# Fitting a minibinder to a ClpS core domain

The surface covered by the binder was mostly helical, with a short loop at one edge, and mixed aliphatic and aromatic side chains with polar groups. It belonged to an Amycolatopsis protein annotated as containing the core domain of the adaptor protein ClpS. The binder was a helical miniprotein of 94 residues.

Target sequence: MEEERPWAVIVHNDDVNTFVGVGYVVHTVFGLPLDRAAELVRDVHTTGEALLTWCAGREQAEELVSRFQVWGIRATVRGSAHA

Starting binder: SEEELEEELIREMGRAYTAIRYLARMHKEEGEEELIKFLKLEIIREEVEELLEEAKEDVKKVKNEEAKKLAKRQIKIVEKAFKKAKKEVEEENQ

Structure prediction before any mutation:
């Protein structure tokens, strides 16, 4: 099978971080334009989590999560929906 | 160094200062206009209003005068942009 399953990086709300912090980090660390960062912040506020991006490899996604953890932002890797 | 002062401020003032530091860095890197755009998002603006009040109170208790001076400067930068963002939103809603 030639299809690769995308690895999602998910940013989560938690009771330690501020929405300012979430917005700043996704803008500065990941490079989202501010209007896209605002949309992500709104999603985190309303649903508790938001999709940041899709990665081709799991290691790439885990590295991104590690960068967010340095800033104290809760993020996880969510793999393919192959349940 | 400035990083050392900021680390001390994070320990003494907590999350309110951490947020102010992020906003001050956004101002330095992107400029006031971009910071204002970010602050126009309602949930950000509501949060920043509370964080500014907390930071203004917390900074009074900072003993290190260099750290206090840095924090006060950062608070002024953020408050200026916040007030402009609030005014612009109010004018847009009239």
């Amino acid at each position: 099978m030639e299809e690769e399953r995308p690895w999602a990086v998910i940013v989560h709300n938690d009771d330690v971080n501020t929405f300012v912090g979430v917005g700043y980090v996704v803008h500065t660390v990941f490079g989202l334009p501010l209007d896209r960062a605002a949309e992500l912040v709104r999603d985190v506020h309303t649903t508790g989590e938001a999709l940041l991006t899709w990665c081709a490899g799991r290691e790439q996604a885990e590295e991104l999560v590690s960068r967010f953890q340095v800033w104290g932002i809760r993020a996880t890797v969510r793999g393919s929906a192959h349940a | 160094s400035e990083e050392e002062l900021e680390e001390e401020l994070i320990r003494e003032m907590g999350r309110a200062y951490t947020a102010i530091r992020y906003l001050a860095r956004m101002h330095k890197e992107e400029g006031e206009e971009e910071l204002i755009k970010f602050l126009k998002l309602e949930i950000i603006r509501e949060e920043v209003e509370e964080l500014l009040e907390e930071a203004k109170e917390d900074v009074k208790k900072v003993k290190n005068e260099e750290a206090k001076k840095l924090a006060k400067r950062q608070i002024k930068i953020v408050e200026k942009a916040f007030k402009k963002a609030k005014k612009e939103v109010e004018e847009e809603n009239q």

All structures and outcomes here are model predictions, and experiments might show something different. Each round tested a change against the running best, initially the starting binder.

## Around target T18, F19 and V20

Round 1 tried L23F, which was predicted to weaken binding greatly. Leucine 23, in the binder's second helix, had rested against target V20, whereas the phenylalanine variant could not be placed reliably on the target. A rigid ring may have been too bulky for this spot.

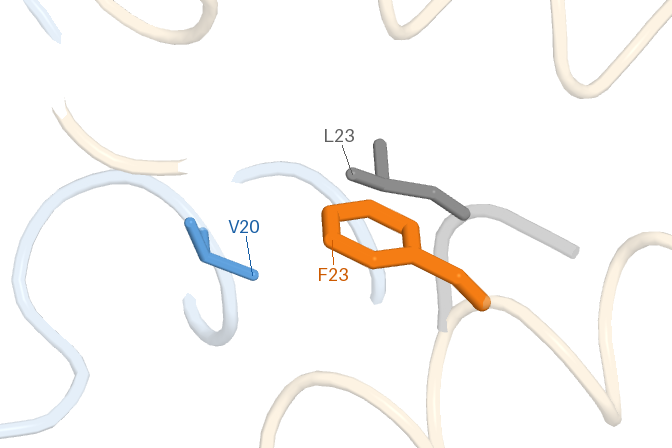
L23F beside target V20, with the old side chain in gray, the new one in orange and target residues in blue. In every panel, a dashed line is a polar contact in that particular model; the description keeps to bonds found in a majority of the models.

In round 2, E47L ranked far lower. Binder E47, in the fourth helix, had lain against target T18 and F19 and hydrogen-bonded to the backbone of F19 and V20. Those residues begin a helix, where exposed amide NH groups suit a carboxylate partner. Leucine could not supply such bonds, and no dependable binding arrangement emerged.

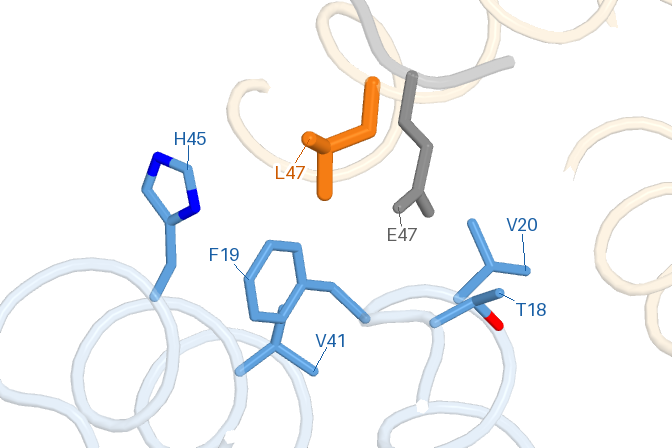
E47L with target T18, F19, V20, V41 and H45.

With E47W in round 3, the modelled interface deteriorated sharply, leaving the binder's position uncertain. Tryptophan offered more surface for packing, but its ring NH is a donor and could not take over glutamate's likely role as an acceptor.

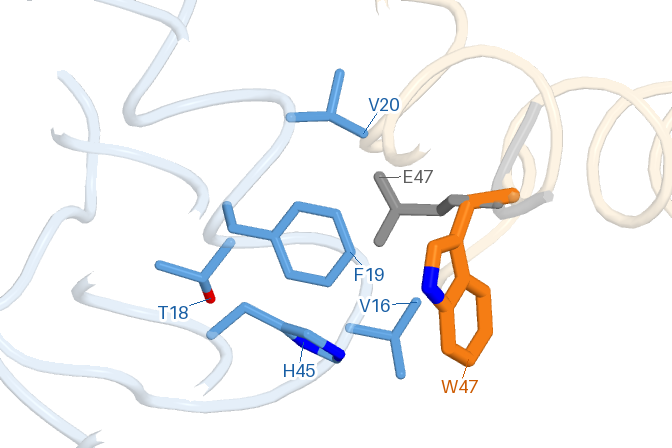
E47W among target V16, T18, F19, V20 and H45.

Round 4's change, E47R, was expected to hurt binding. Arginine still lay against target F19 and V20, but lost the T18 contact and the backbone hydrogen bonds. Elsewhere, binder Y22 gained a hydrogen bond to the backbone of target W71, binder E29 gained one to target Y24, and binder E30 switched from target H27 to T28. These new bonds apparently did not make up for the missing carboxylate.

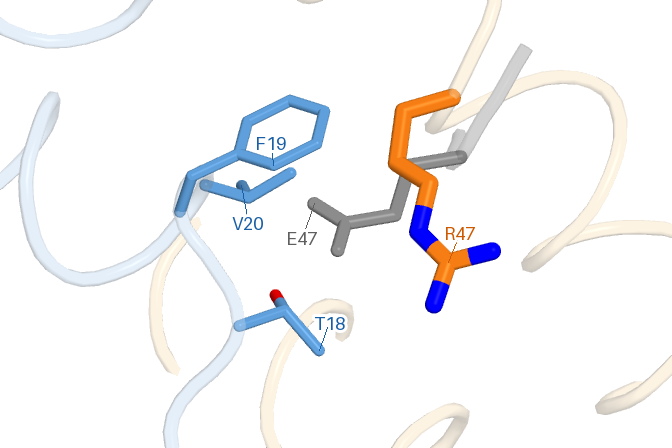
E47R next to target T18, F19 and V20.

E47I, in round 5, ranked far below the running best and gave no trustworthy model of the complex. Like leucine, isoleucine had no polar group to offer the target backbone.

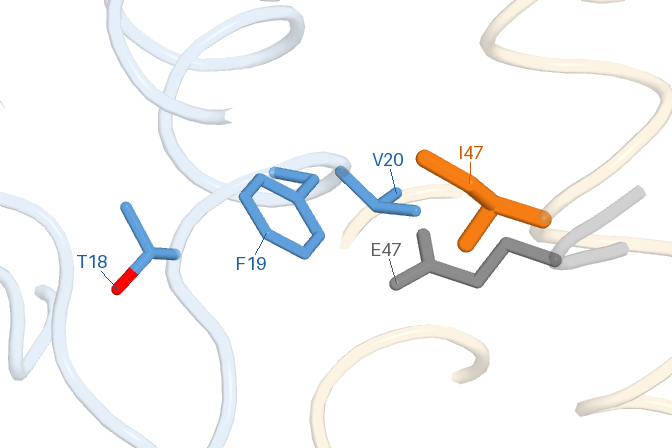
E47I facing target T18, F19 and V20.

## The face bearing target G23, Y24 and L34

Round 6 introduced F38E, and predicted binding weakened severely. Binder F38, in the third helix, had covered target V20, G23 and L34; with glutamate there, the docking became unreliable. Glycine leaves room on a helix surface that a ring can fill, and a charged group was probably a poor substitute on this nonpolar patch.

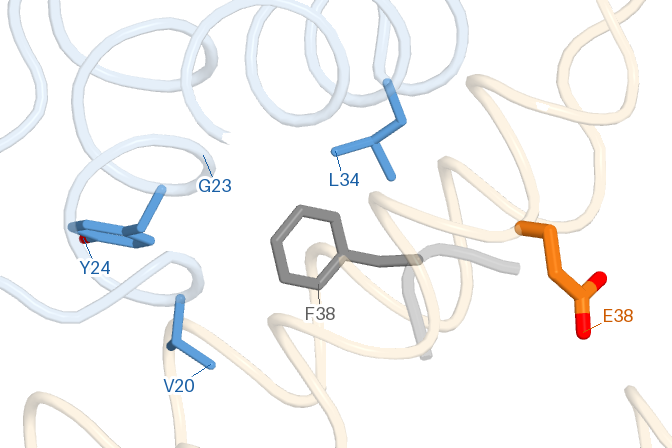
F38E laid onto the earlier design's pose, with target V20, G23, Y24 and L34.

Y22W left the ranking essentially unchanged in round 7. Binder Y22 had touched target G21, Y24 and W71, and tryptophan kept G21 and Y24 but not W71. Binder I43 gained contact with target R42, while binder R25 lost target Y24. Either aromatic residue seemed acceptable, and the running best kept its tyrosine.

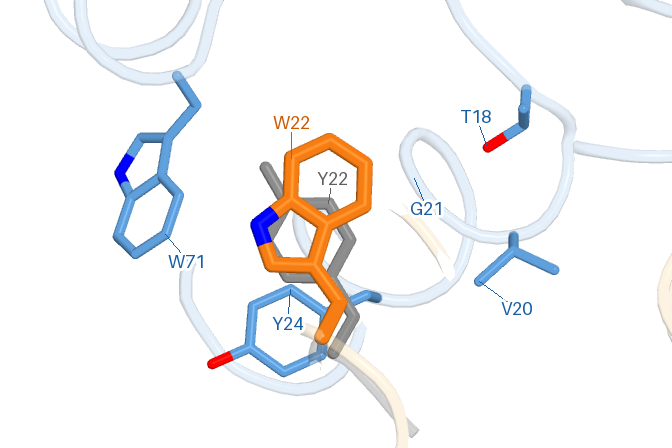
Y22W with target T18, V20, G21, Y24 and W71.

In round 8, F38G made the modelled interface much worse, with no clear placement of the binder. Glycine removed the side chain that had spanned target V20, G23 and L34, and it can also destabilize helices. Together with F38E, this suggested that losing the ring was costly whether or not a charge replaced it.

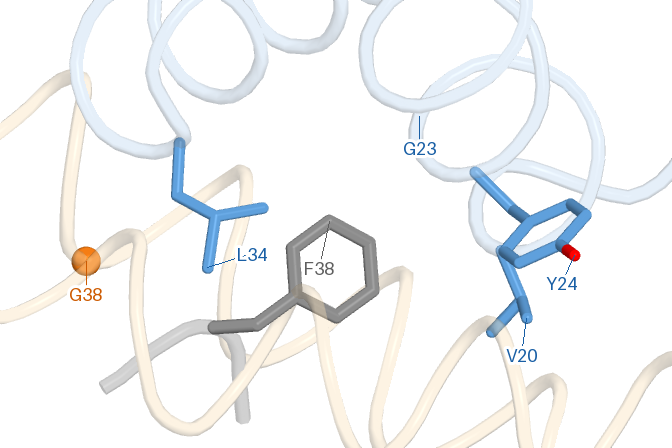
F38G overlaid on the earlier design's pose, near target V20, G23, Y24 and L34.

## Where the binder's second helix met the target

L23D, tested in round 9, was predicted to weaken binding drastically. Leucine's contact with target V20 gave way to an uncertain complex. Aspartate is short and charged, and would gain little in return for shedding water beside a valine.

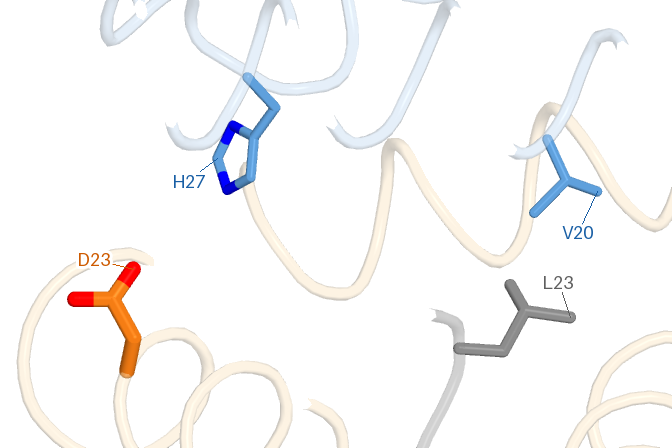
L23D placed onto the earlier design's pose, with target V20 and H27.

Round 10 brought L23R, which ranked much lower and also lacked a convincing bound arrangement. Arginine's long, charged side chain evidently could not stand in for leucine against target V20. With an aromatic ring and both charges faring poorly, the position appeared to need the right shape as well as nonpolar character.

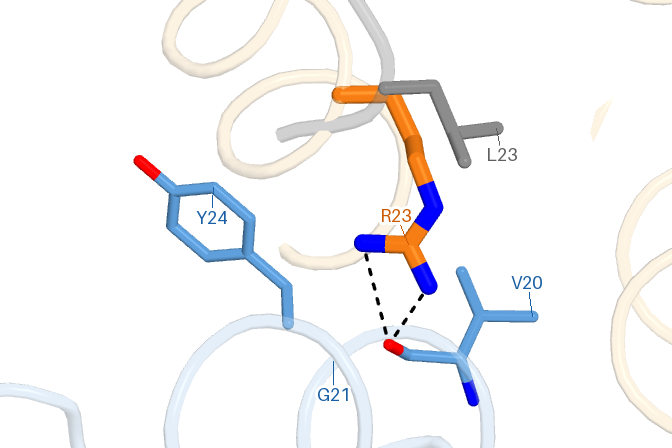
L23R near target V20, G21 and Y24.

The modelled interface deteriorated with M26A in round 11. Binder M26 had reached both target Y24 and L34, while alanine only grazed Y24. Methionine's flexible length probably filled space that a methyl group left open.

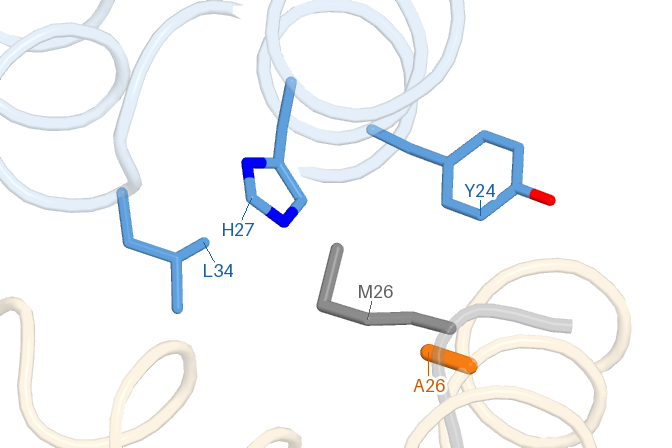
M26A with target Y24, H27 and L34.

## Along target L34 to H45

In round 12, I43V was predicted to strengthen binding, and it entered the running best. Isoleucine, in the binder's fourth helix, had contacted target H45; valine kept that contact and added target F19 and V41. Trimming one carbon while keeping the branched shape may have let the helix settle closer.

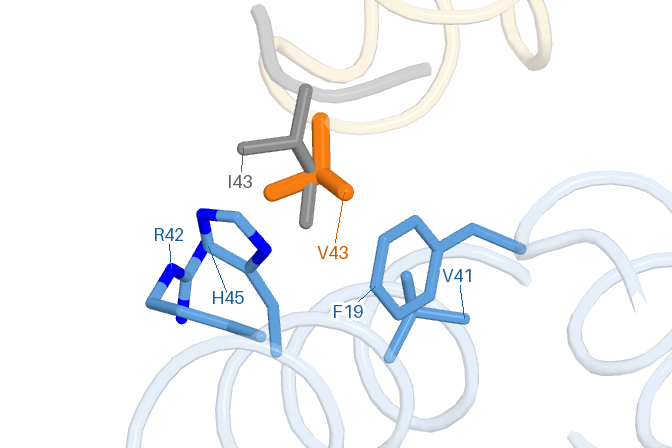
I43V among target F19, V41, R42 and H45.

E34L, in round 13, ranked about level with the running best and was not kept. In the binder's third helix, the glutamate had leaned on target L34, whereas the new leucine touched target H27. The exchange of one contact for another brought no evident gain.

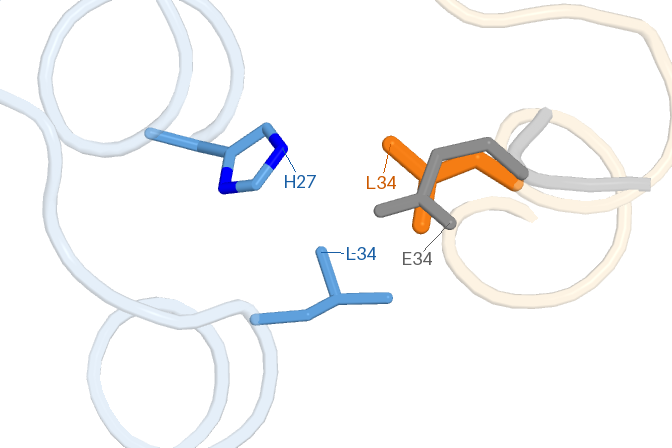
Binder change E34L beside target H27 and L34.

## The binder's fourth helix and the loop before it

Round 14 tested E47M, which was expected to hurt binding badly. The packing on target T18 and F19 and the backbone hydrogen bonds gave way to a complex that could not be modelled with confidence. Methionine resembles glutamate in length and flexibility, so the result again pointed to the carboxylate.

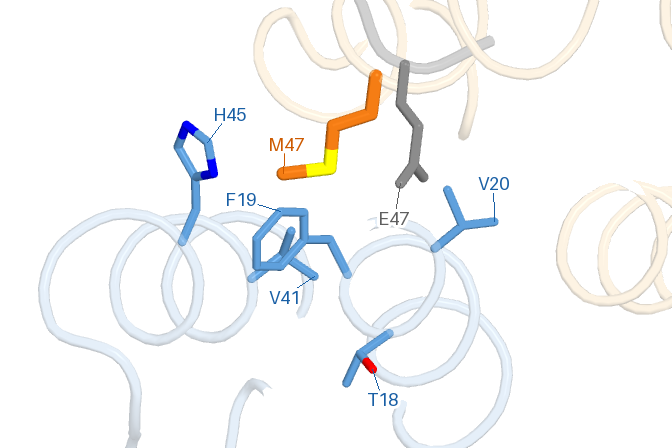
E47M surrounded by target T18, F19, V20, V41 and H45.

With L41S in round 15, the modelled interface improved, and the change was carried forward. Leucine, in a binder loop, had rested on target A38, which serine only brushed. Binder M26 and E30 gained contact with target L34, and binder F38 with target A37. Meanwhile, binder E34 lost target L34, and binder I44 lost target F19 and V20. A small polar residue may have suited the loop and let its neighbors shift, though these mixed contacts did not clearly explain the gain.

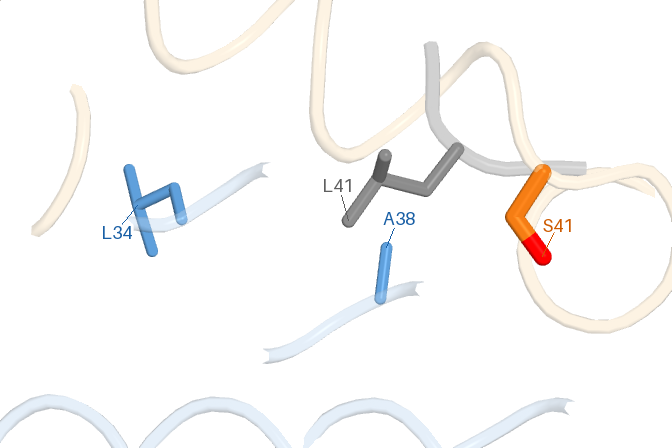
L41S near target L34 and A38.

V48A ranked higher in round 16 and joined the running best. At this fourth-helix position, valine and alanine alike made only marginal contact with target V20. Binder R15, K37 and V43 picked up contacts with target T18, L34 and V41, respectively, while those gained in round 15 disappeared. Alanine favors helices more than valine does, so the benefit may have been indirect.

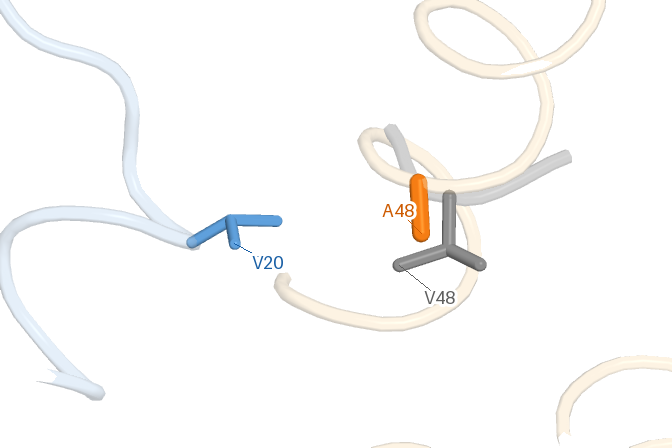
V48A beside target V20.

## What this target asked of a binder

The best design overall carried L41S+I43V+V48A. It ranked far higher than the starting binder, and its interface was predicted with confidence.

Final binder: SEEELEEELIREMGRAYTAIRYLARMHKEEGEEELIKFLKSEVIREEAEELLEEAKEDVKKVKNEEAKKLAKRQIKIVEKAFKKAKKEVEEENQ

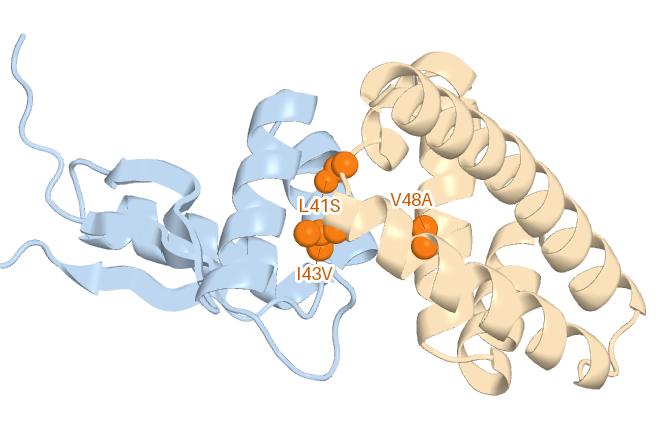
The whole final complex, with the target in pale blue, the binder in pale orange and side chains that differ from the start as orange spheres.

The predictions favored a glutamate at binder position 47, hydrogen-bonded to the backbone of target F19 and V20, with nonpolar packing around it. That meant leucine at binder position 23 against target V20, phenylalanine at 38 over target G23, Y24 and L34, and methionine at 26 against target Y24. Binder position 22 accepted tyrosine or tryptophan over target G21 and Y24. In the final model, binder E30 also hydrogen-bonded to target H27 and binder R15 to the backbone of target N17, though neither was tested directly.

Smaller side chains were favored in and just before the binder's fourth helix: serine at 41, valine at 43 against target F19, V41 and H45, and alanine at 48. The changes to avoid, by these predictions, were a nonpolar or positive residue at binder position 47, a ring or a charge at 23, glutamate or glycine at 38, and shortening 26 to alanine.